# Substitutions in a nanobody against a bacterial cytotoxin

The target was a bacterial cytotoxin, or possibly one domain of it. Its site combined the N-terminal strand with helices bearing aromatic, aliphatic and positively charged side chains.

Target sequence: MNFLETPRFKRAYKSLPEEAKERVKTSLRMLAVNPKHPSLHVKKIKGARDIWEARAGLDYRVTFQIVRDYFILRNVGHHDPTLRNP

Starting nanobody (VHH): EVQLLESGGGLVQPGGSLRLSCAASGFTFSVNGMSWVRQAPGKGPEWVSGINGGGSSTYYADSVKGRFTISRDNSKNTLYLQMNSLRAEDTAVYYCAKGIFLDDDFLILYRGQGTLVTVSS

All structures, and all gains or losses in binding, were computational estimates rather than measurements. Numbering ran sequentially along each chain, not by an antibody scheme.

The starting nanobody engaged the site mainly through CDR3, with CDR1 adding hydrogen bonds to target Asn2 and Tyr70. Each mutant was built from and compared with the current lead, initially this design.

## D103Y, D105M, I108L and Y110F

Binder Asp103 lay against target Tyr13 and Lys14 and paired with Lys21, while binder Asp105 paired with target Lys25. The binder's Ile108 grazed target Arg29, and its Tyr110 grazed target Met1, Ala32 and Val33. Substituting all four yielded a far looser predicted binder, with no reliable pose. Losing two salt bridges may have contributed.

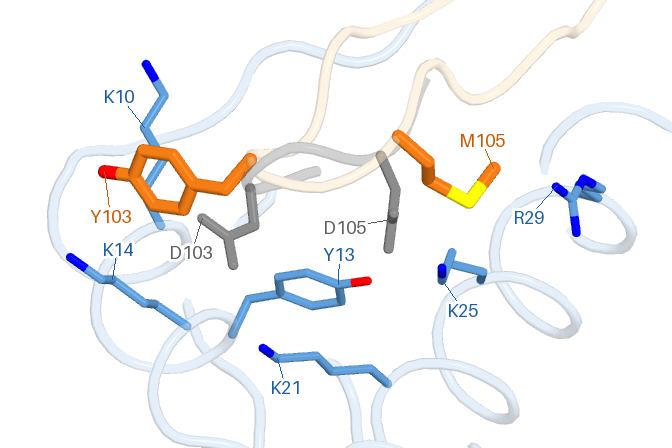
D103Y and D105M near target Tyr13, Lys14, Lys21 and Lys25, with old side chains gray, new ones orange and target residues blue. Each close-up shows one of several predicted models, with close polar atoms joined by dashes; the text counts only contacts that most of the models share.

## F101I and L109V

In CDR3, Phe101 brushed target Glu5, and Leu109 rested on target Phe3, Arg29 and Ala32. After both substitutions, the nanobody was predicted to hold on far more loosely than the current lead. Its placement was uncertain, but the shorter valine may have left a hydrophobic patch uncovered.

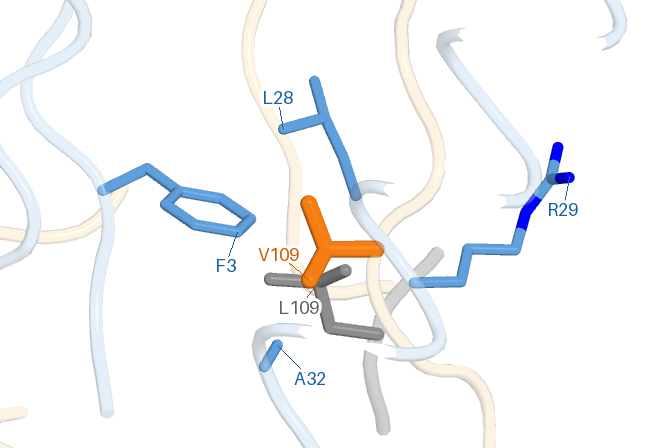
L109V beside target Phe3, Leu28, Arg29 and Ala32.

## L102G and I108L

Binder Leu102 packed against target Tyr13 and Leu28, whereas binder Ile108 scarcely reached target Arg29. In predicted binding, the current lead had a large advantage over this mutant. No dependable complex emerged. Glycine removed a packing side chain and may also have loosened the loop.

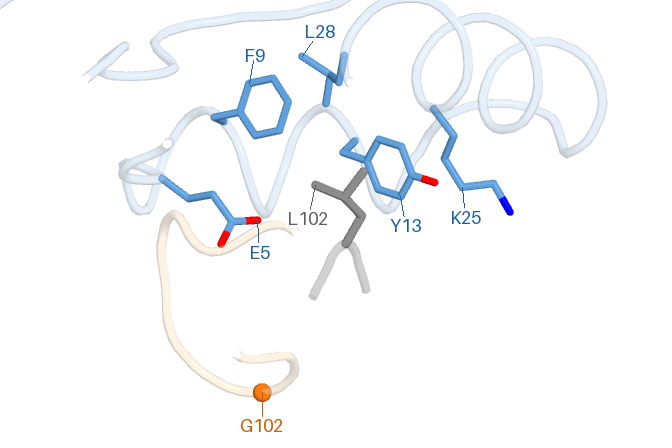
L102G laid onto the lead's pose, near target Phe9, Tyr13 and Leu28.

## I108G

This substitution removed a CDR3 side chain that only skimmed target Arg29. Applied alone, it yielded a far looser predicted binder with no settled pose. So slight a contact did not explain the loss; isoleucine may instead have supported the loop's shape.

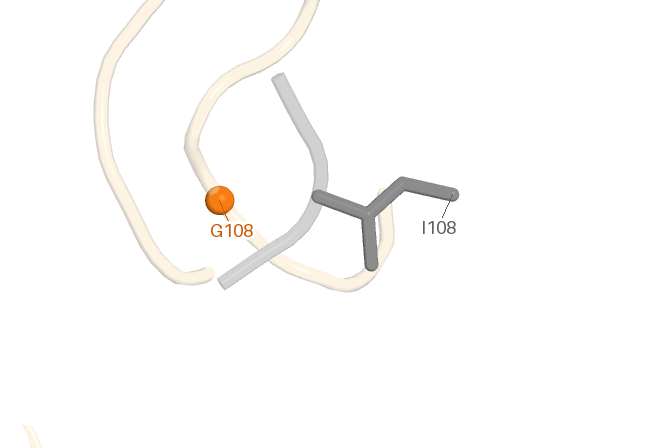
I108G, with no target residue close enough to draw.

## N52Y, S57T, I108G and L109D

Asn52 and Ser57 in CDR2 had no steady target contact; in CDR3, Ile108 grazed target Arg29 and Leu109 covered target Phe3, Arg29 and Ala32. After these substitutions, the modelled hold was far looser than the current lead's, and the pose was unresolved. I108G could have sufficed, though a carboxylate probably also suited the hydrophobic patch poorly.

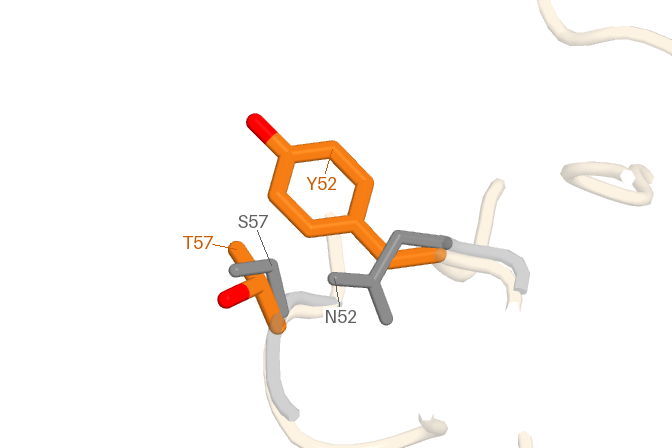
N52Y and S57T laid onto the lead's pose, with no target residue close enough to draw.

## I108L

Binder Ile108, at the fringe of target Arg29, was exchanged for its isomer. The computed binding comparison favored the current lead, though by less than with glycine. New contacts could not be assigned. Leucine kept the hydrophobic bulk, so isoleucine's branching next to the backbone may have mattered too.

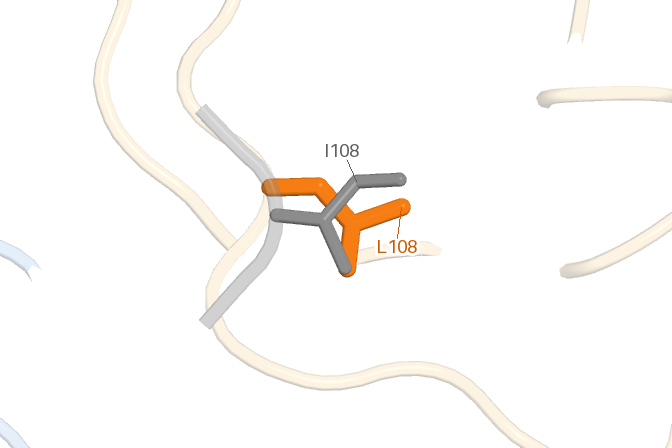
I108L, with no target residue in drawing range.

## N32Q and L107E

Asn32 in CDR1 hydrogen-bonded to target Asn2, and Leu107 in CDR3 lay across target Lys25, Leu28 and Arg29. Replacing both yielded a far looser predicted binder that could not be placed reliably. Despite the nearby positive charges, glutamate may have been a poor substitute for leucine's nonpolar packing, although its effect was not isolated.

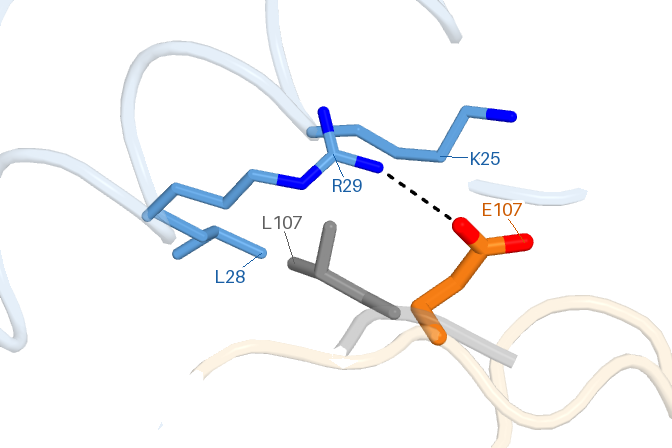
L107E beside target Lys25, Leu28 and Arg29.

## S56D and L109K

Ser56 in CDR2 made no lasting contact, while binder Leu109 sat on target Phe3, Arg29 and Ala32. After these substitutions, the nanobody was expected to hold on far more loosely than the current lead. The geometry was uncertain, but lysine would have brought positive charge to a hydrophobic patch bordered by arginine.

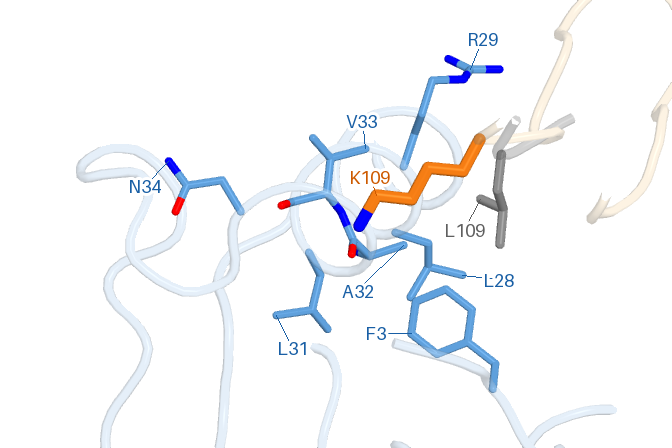
L109K laid onto the lead's pose, near target Phe3, Arg29 and Ala32.

## S30G and I108G

Ser30 in CDR1 had no stable partner on the target, and binder Ile108 lightly touched target Arg29. Against this double glycine mutant, the current lead had a large predicted binding advantage. No convincing pose was found. The result resembled I108G alone and revealed little about position 30.

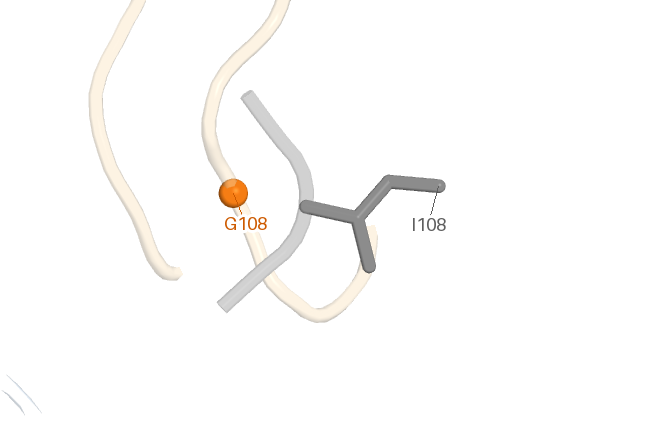
I108G, with no target residue near enough to show.

## D105V and I108Y

Binder Asp105 formed a salt bridge with target Lys25, and binder Ile108 brushed target Arg29. Together, the substitutions yielded a far looser binder in the predictions, with undetermined contacts. Valine could not keep the charge pair, and tyrosine may have disturbed the loop.

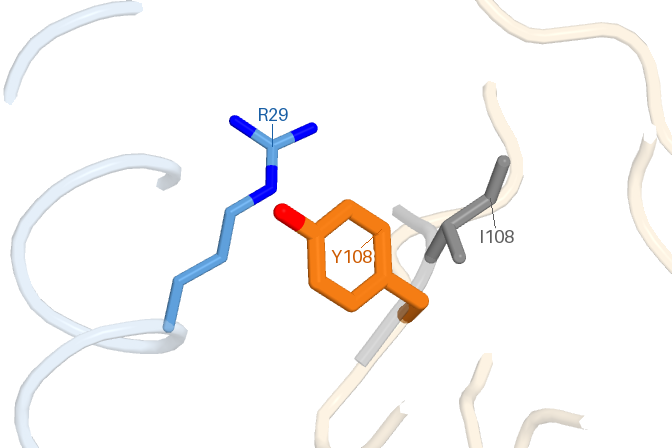
I108Y beside target Arg29.

## I100M and I108Y

Ile100 in CDR3 leaned on target Phe3, while binder Ile108 just reached target Arg29. After both substitutions, the predicted hold was looser than the current lead's. Without a trustworthy pose, the cause remained unclear, although both changes removed a β-branched residue that may have stiffened CDR3.

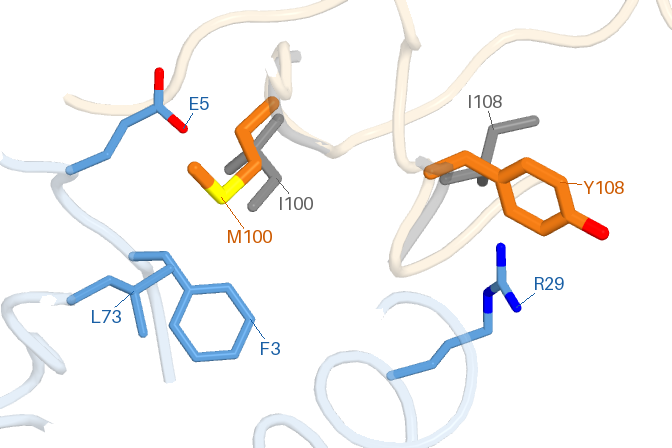
I100M and I108Y with target Phe3, Glu5, Arg29 and Leu73.

## L102V and I108D

Binder Leu102 contacted target Tyr13 and Leu28, and binder Ile108 skimmed target Arg29. Predicted binding strongly favored the current lead over this mutant, whose placement was unresolved. Valine may have fallen short of the helices, and any attraction between the new aspartate and target Arg29 appeared insufficient to compensate.

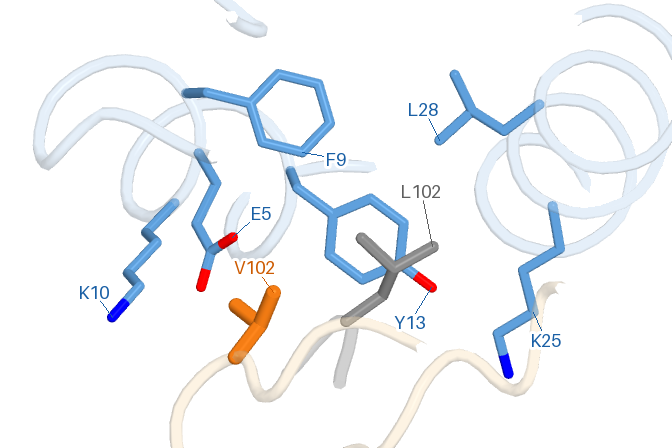
L102V near target Phe9, Tyr13 and Leu28.

## I100M and D103Y

Binder Ile100 met target Phe3, while binder Asp103 touched target Tyr13 and Lys14 and bridged to Lys21. The two substitutions yielded a looser predicted binder without a well-defined pose. Losing an acid beside two lysines was a plausible cause, but methionine's share could not be separated.

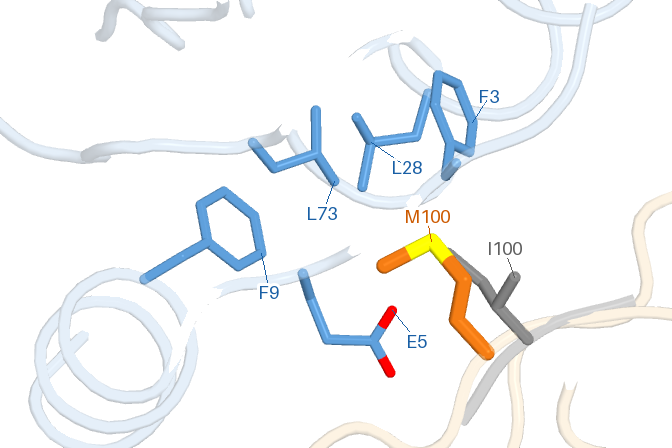
I100M near target Phe3, Glu5 and Leu28.

## L109T

Binder Leu109, which covered target Phe3, Arg29 and Ala32, was changed alone. After L109T, the nanobody was predicted to hold on more loosely than the current lead. Its contacts were uncertain. The smaller, more polar threonine probably gave up hydrophobic packing that nothing else replaced.

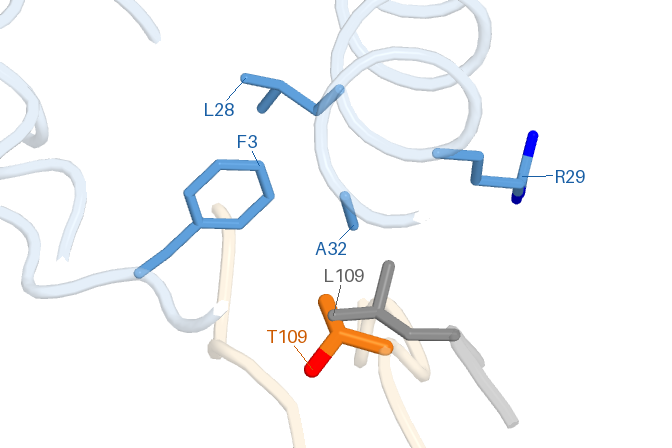
L109T beside target Phe3, Leu28, Arg29 and Ala32.

## K98E, I100R, L102F and L109I

Binder Lys98 hydrogen-bonded to target Asn2, and binder Ile100, Leu102 and Leu109 together covered target Phe3, Tyr13, Leu28, Arg29 and Ala32. The computed binding advantage went to the current lead. The mutant had no reliable pose; reversing one charge and placing another at a hydrophobic contact were both possible costs.

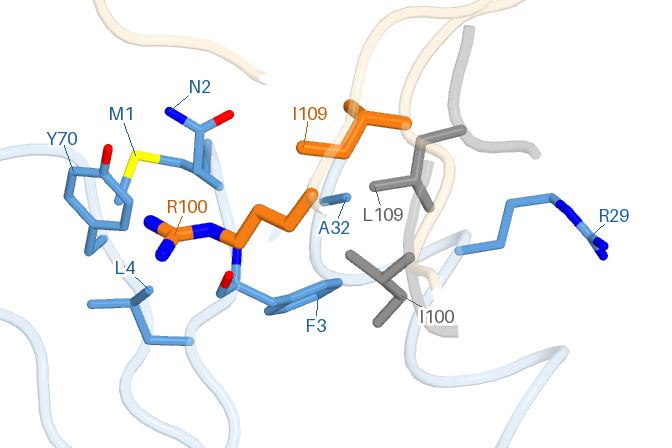
L109I and I100R laid onto the lead's pose, near target Asn2, Phe3, Arg29 and Ala32.

## I100F, F106D, I108G and L109A

Binder Ile100 and Leu109 shared target Phe3, the latter also reaching target Arg29 and Ala32. Binder Phe106 had no steady contact and Ile108 only a marginal one. These substitutions yielded a far looser predicted binder of uncertain orientation. Because I108G alone had a similar outcome, the other three could not be judged.

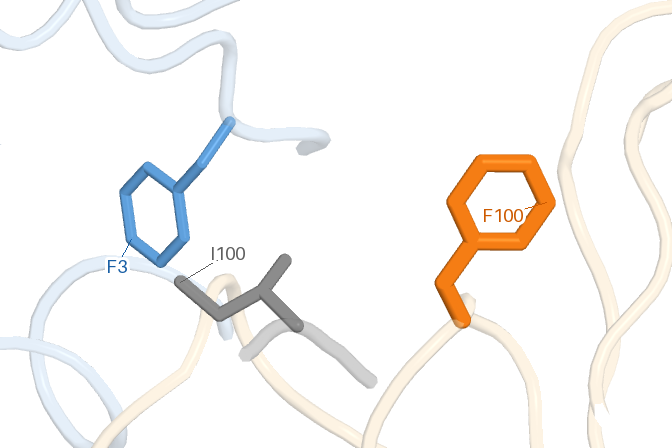
I100F laid onto the lead's pose, beside target Phe3.

## N32V and G33A

In CDR1, Asn32 hydrogen-bonded to target Asn2, and Gly33 had no persistent contact. After both substitutions, the nanobody was predicted to hold on more tightly than the current lead, which it replaced. Neither new residue touched the target steadily, so contacts did not explain the gain. Alanine may have restrained the backbone, but neither change was tested alone.

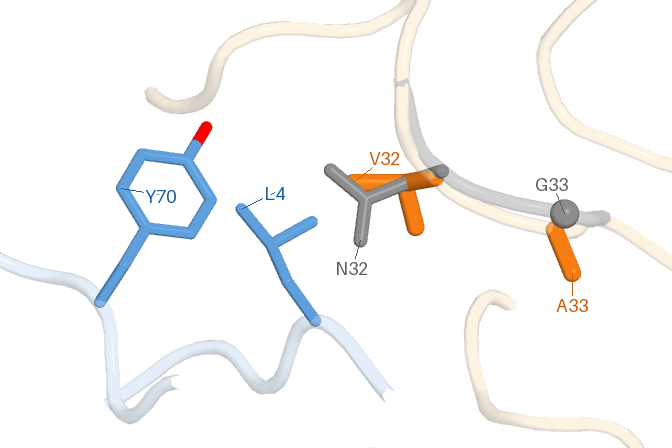
N32V and G33A near target Leu4 and Tyr70, with the old binder laid onto the new pose.

## D105E

In the current lead, now carrying N32V and G33A, binder Asp105 paired with target Lys25. The predicted binding advantage went to the mutant, and D105E was carried forward. Glu105 kept the salt bridge and also packed against that lysine. Its extra methylene probably improved its reach while preserving the charge.

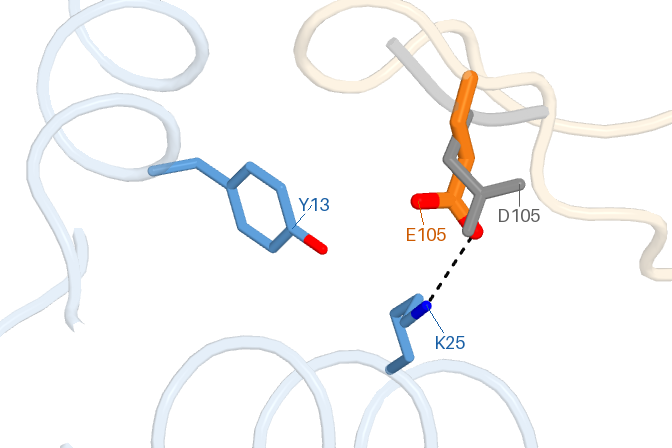
D105E beside target Tyr13 and Lys25.

## F27G, V32N, I100F and L109A

In the current lead's CDR1, Phe27 grazed target Asn2 and Asp69, and Val32 now rested on target Asn2. In CDR3, Ile100 contacted target Phe3 and Glu5, and Leu109 covered target Phe3, Arg29 and Ala32. The four substitutions yielded a tighter predicted binder, which became the current lead.

The pose shifted. Binder Phe100 spanned target Phe3, Leu28, Arg29 and Ala32, while binder Ala109 only brushed target Arg29, Ala32 and Val33. The ring appeared to take over leucine's patch, with alanine perhaps making room.

Binder Gly27 had no steady contact, and the restored Asn32 lightly touched target Met1 and Asn2. The backbones of binder Val31 and Ala33 gained hydrogen bonds to target Asn2, and binder Lys98 gained one to the backbone of target Met1. In exchange, binder Thr28 lost its hydrogen bonds to target Asp69, and binder Val31 left target Tyr70. No single substitution could be credited.

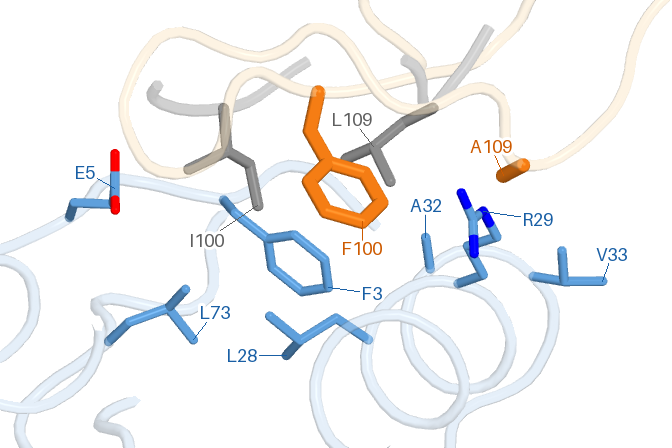
I100F and L109A with target Phe3, Leu28, Arg29, Ala32 and Val33.

## What the predictions favored

The last mutant was the best overall, with predicted binding far better than that of the start. It carried F27G, G33A, I100F, D105E and L109A, position 32 having returned to asparagine.

Final sequence: EVQLLESGGGLVQPGGSLRLSCAASGGTFSVNAMSWVRQAPGKGPEWVSGINGGGSSTYYADSVKGRFTISRDNSKNTLYLQMNSLRAEDTAVYYCAKGFFLDDEFLIAYRGQGTLVTVSS

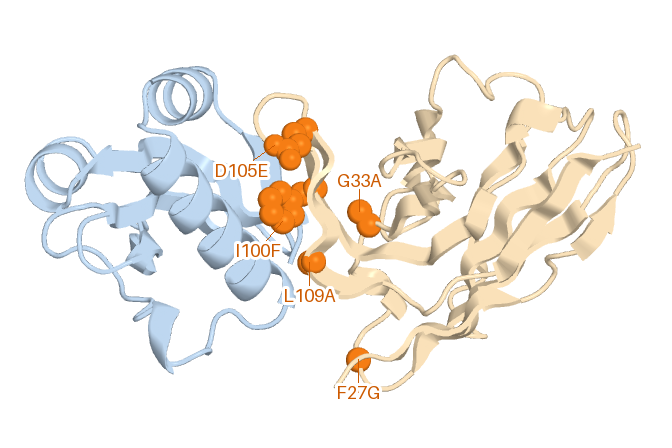
The whole final complex, with the target pale blue, the binder pale orange and side chains that differ from the start as orange spheres.

The predictions favored a CDR3 with a hydrophobic center and acidic edges. In the confidently modelled final complex, binder Phe100 covered the patch around target Phe3 and Ala32, binder Leu102 met target Phe9, Tyr13 and Leu28, binder Leu107 lay along target Lys25 and Arg29, and binder Tyr110 rested on target Val33. Binder Asp103 and Glu105 paired with target Lys14 and Lys25, respectively, with glutamate preferred to aspartate at 105. Binder Lys98 and the CDR1 backbone at 31 and 33 hydrogen-bonded to the target's N-terminal residues.

Binder positions 100 and 109 were best read as a pair: with isoleucine at 100, no mutant lacking Leu109 matched the lead, whereas the best design combined phenylalanine with alanine. Isoleucine was favored at binder position 108, whose backbone ultimately hydrogen-bonded to target Arg29; glycine and even leucine weakened predicted binding there. The predictions also disfavored mutants that put charge at binder positions 100, 107 or 109, shortened Leu102, or removed the acids at 103 and 105, although those changes were only tested alongside others.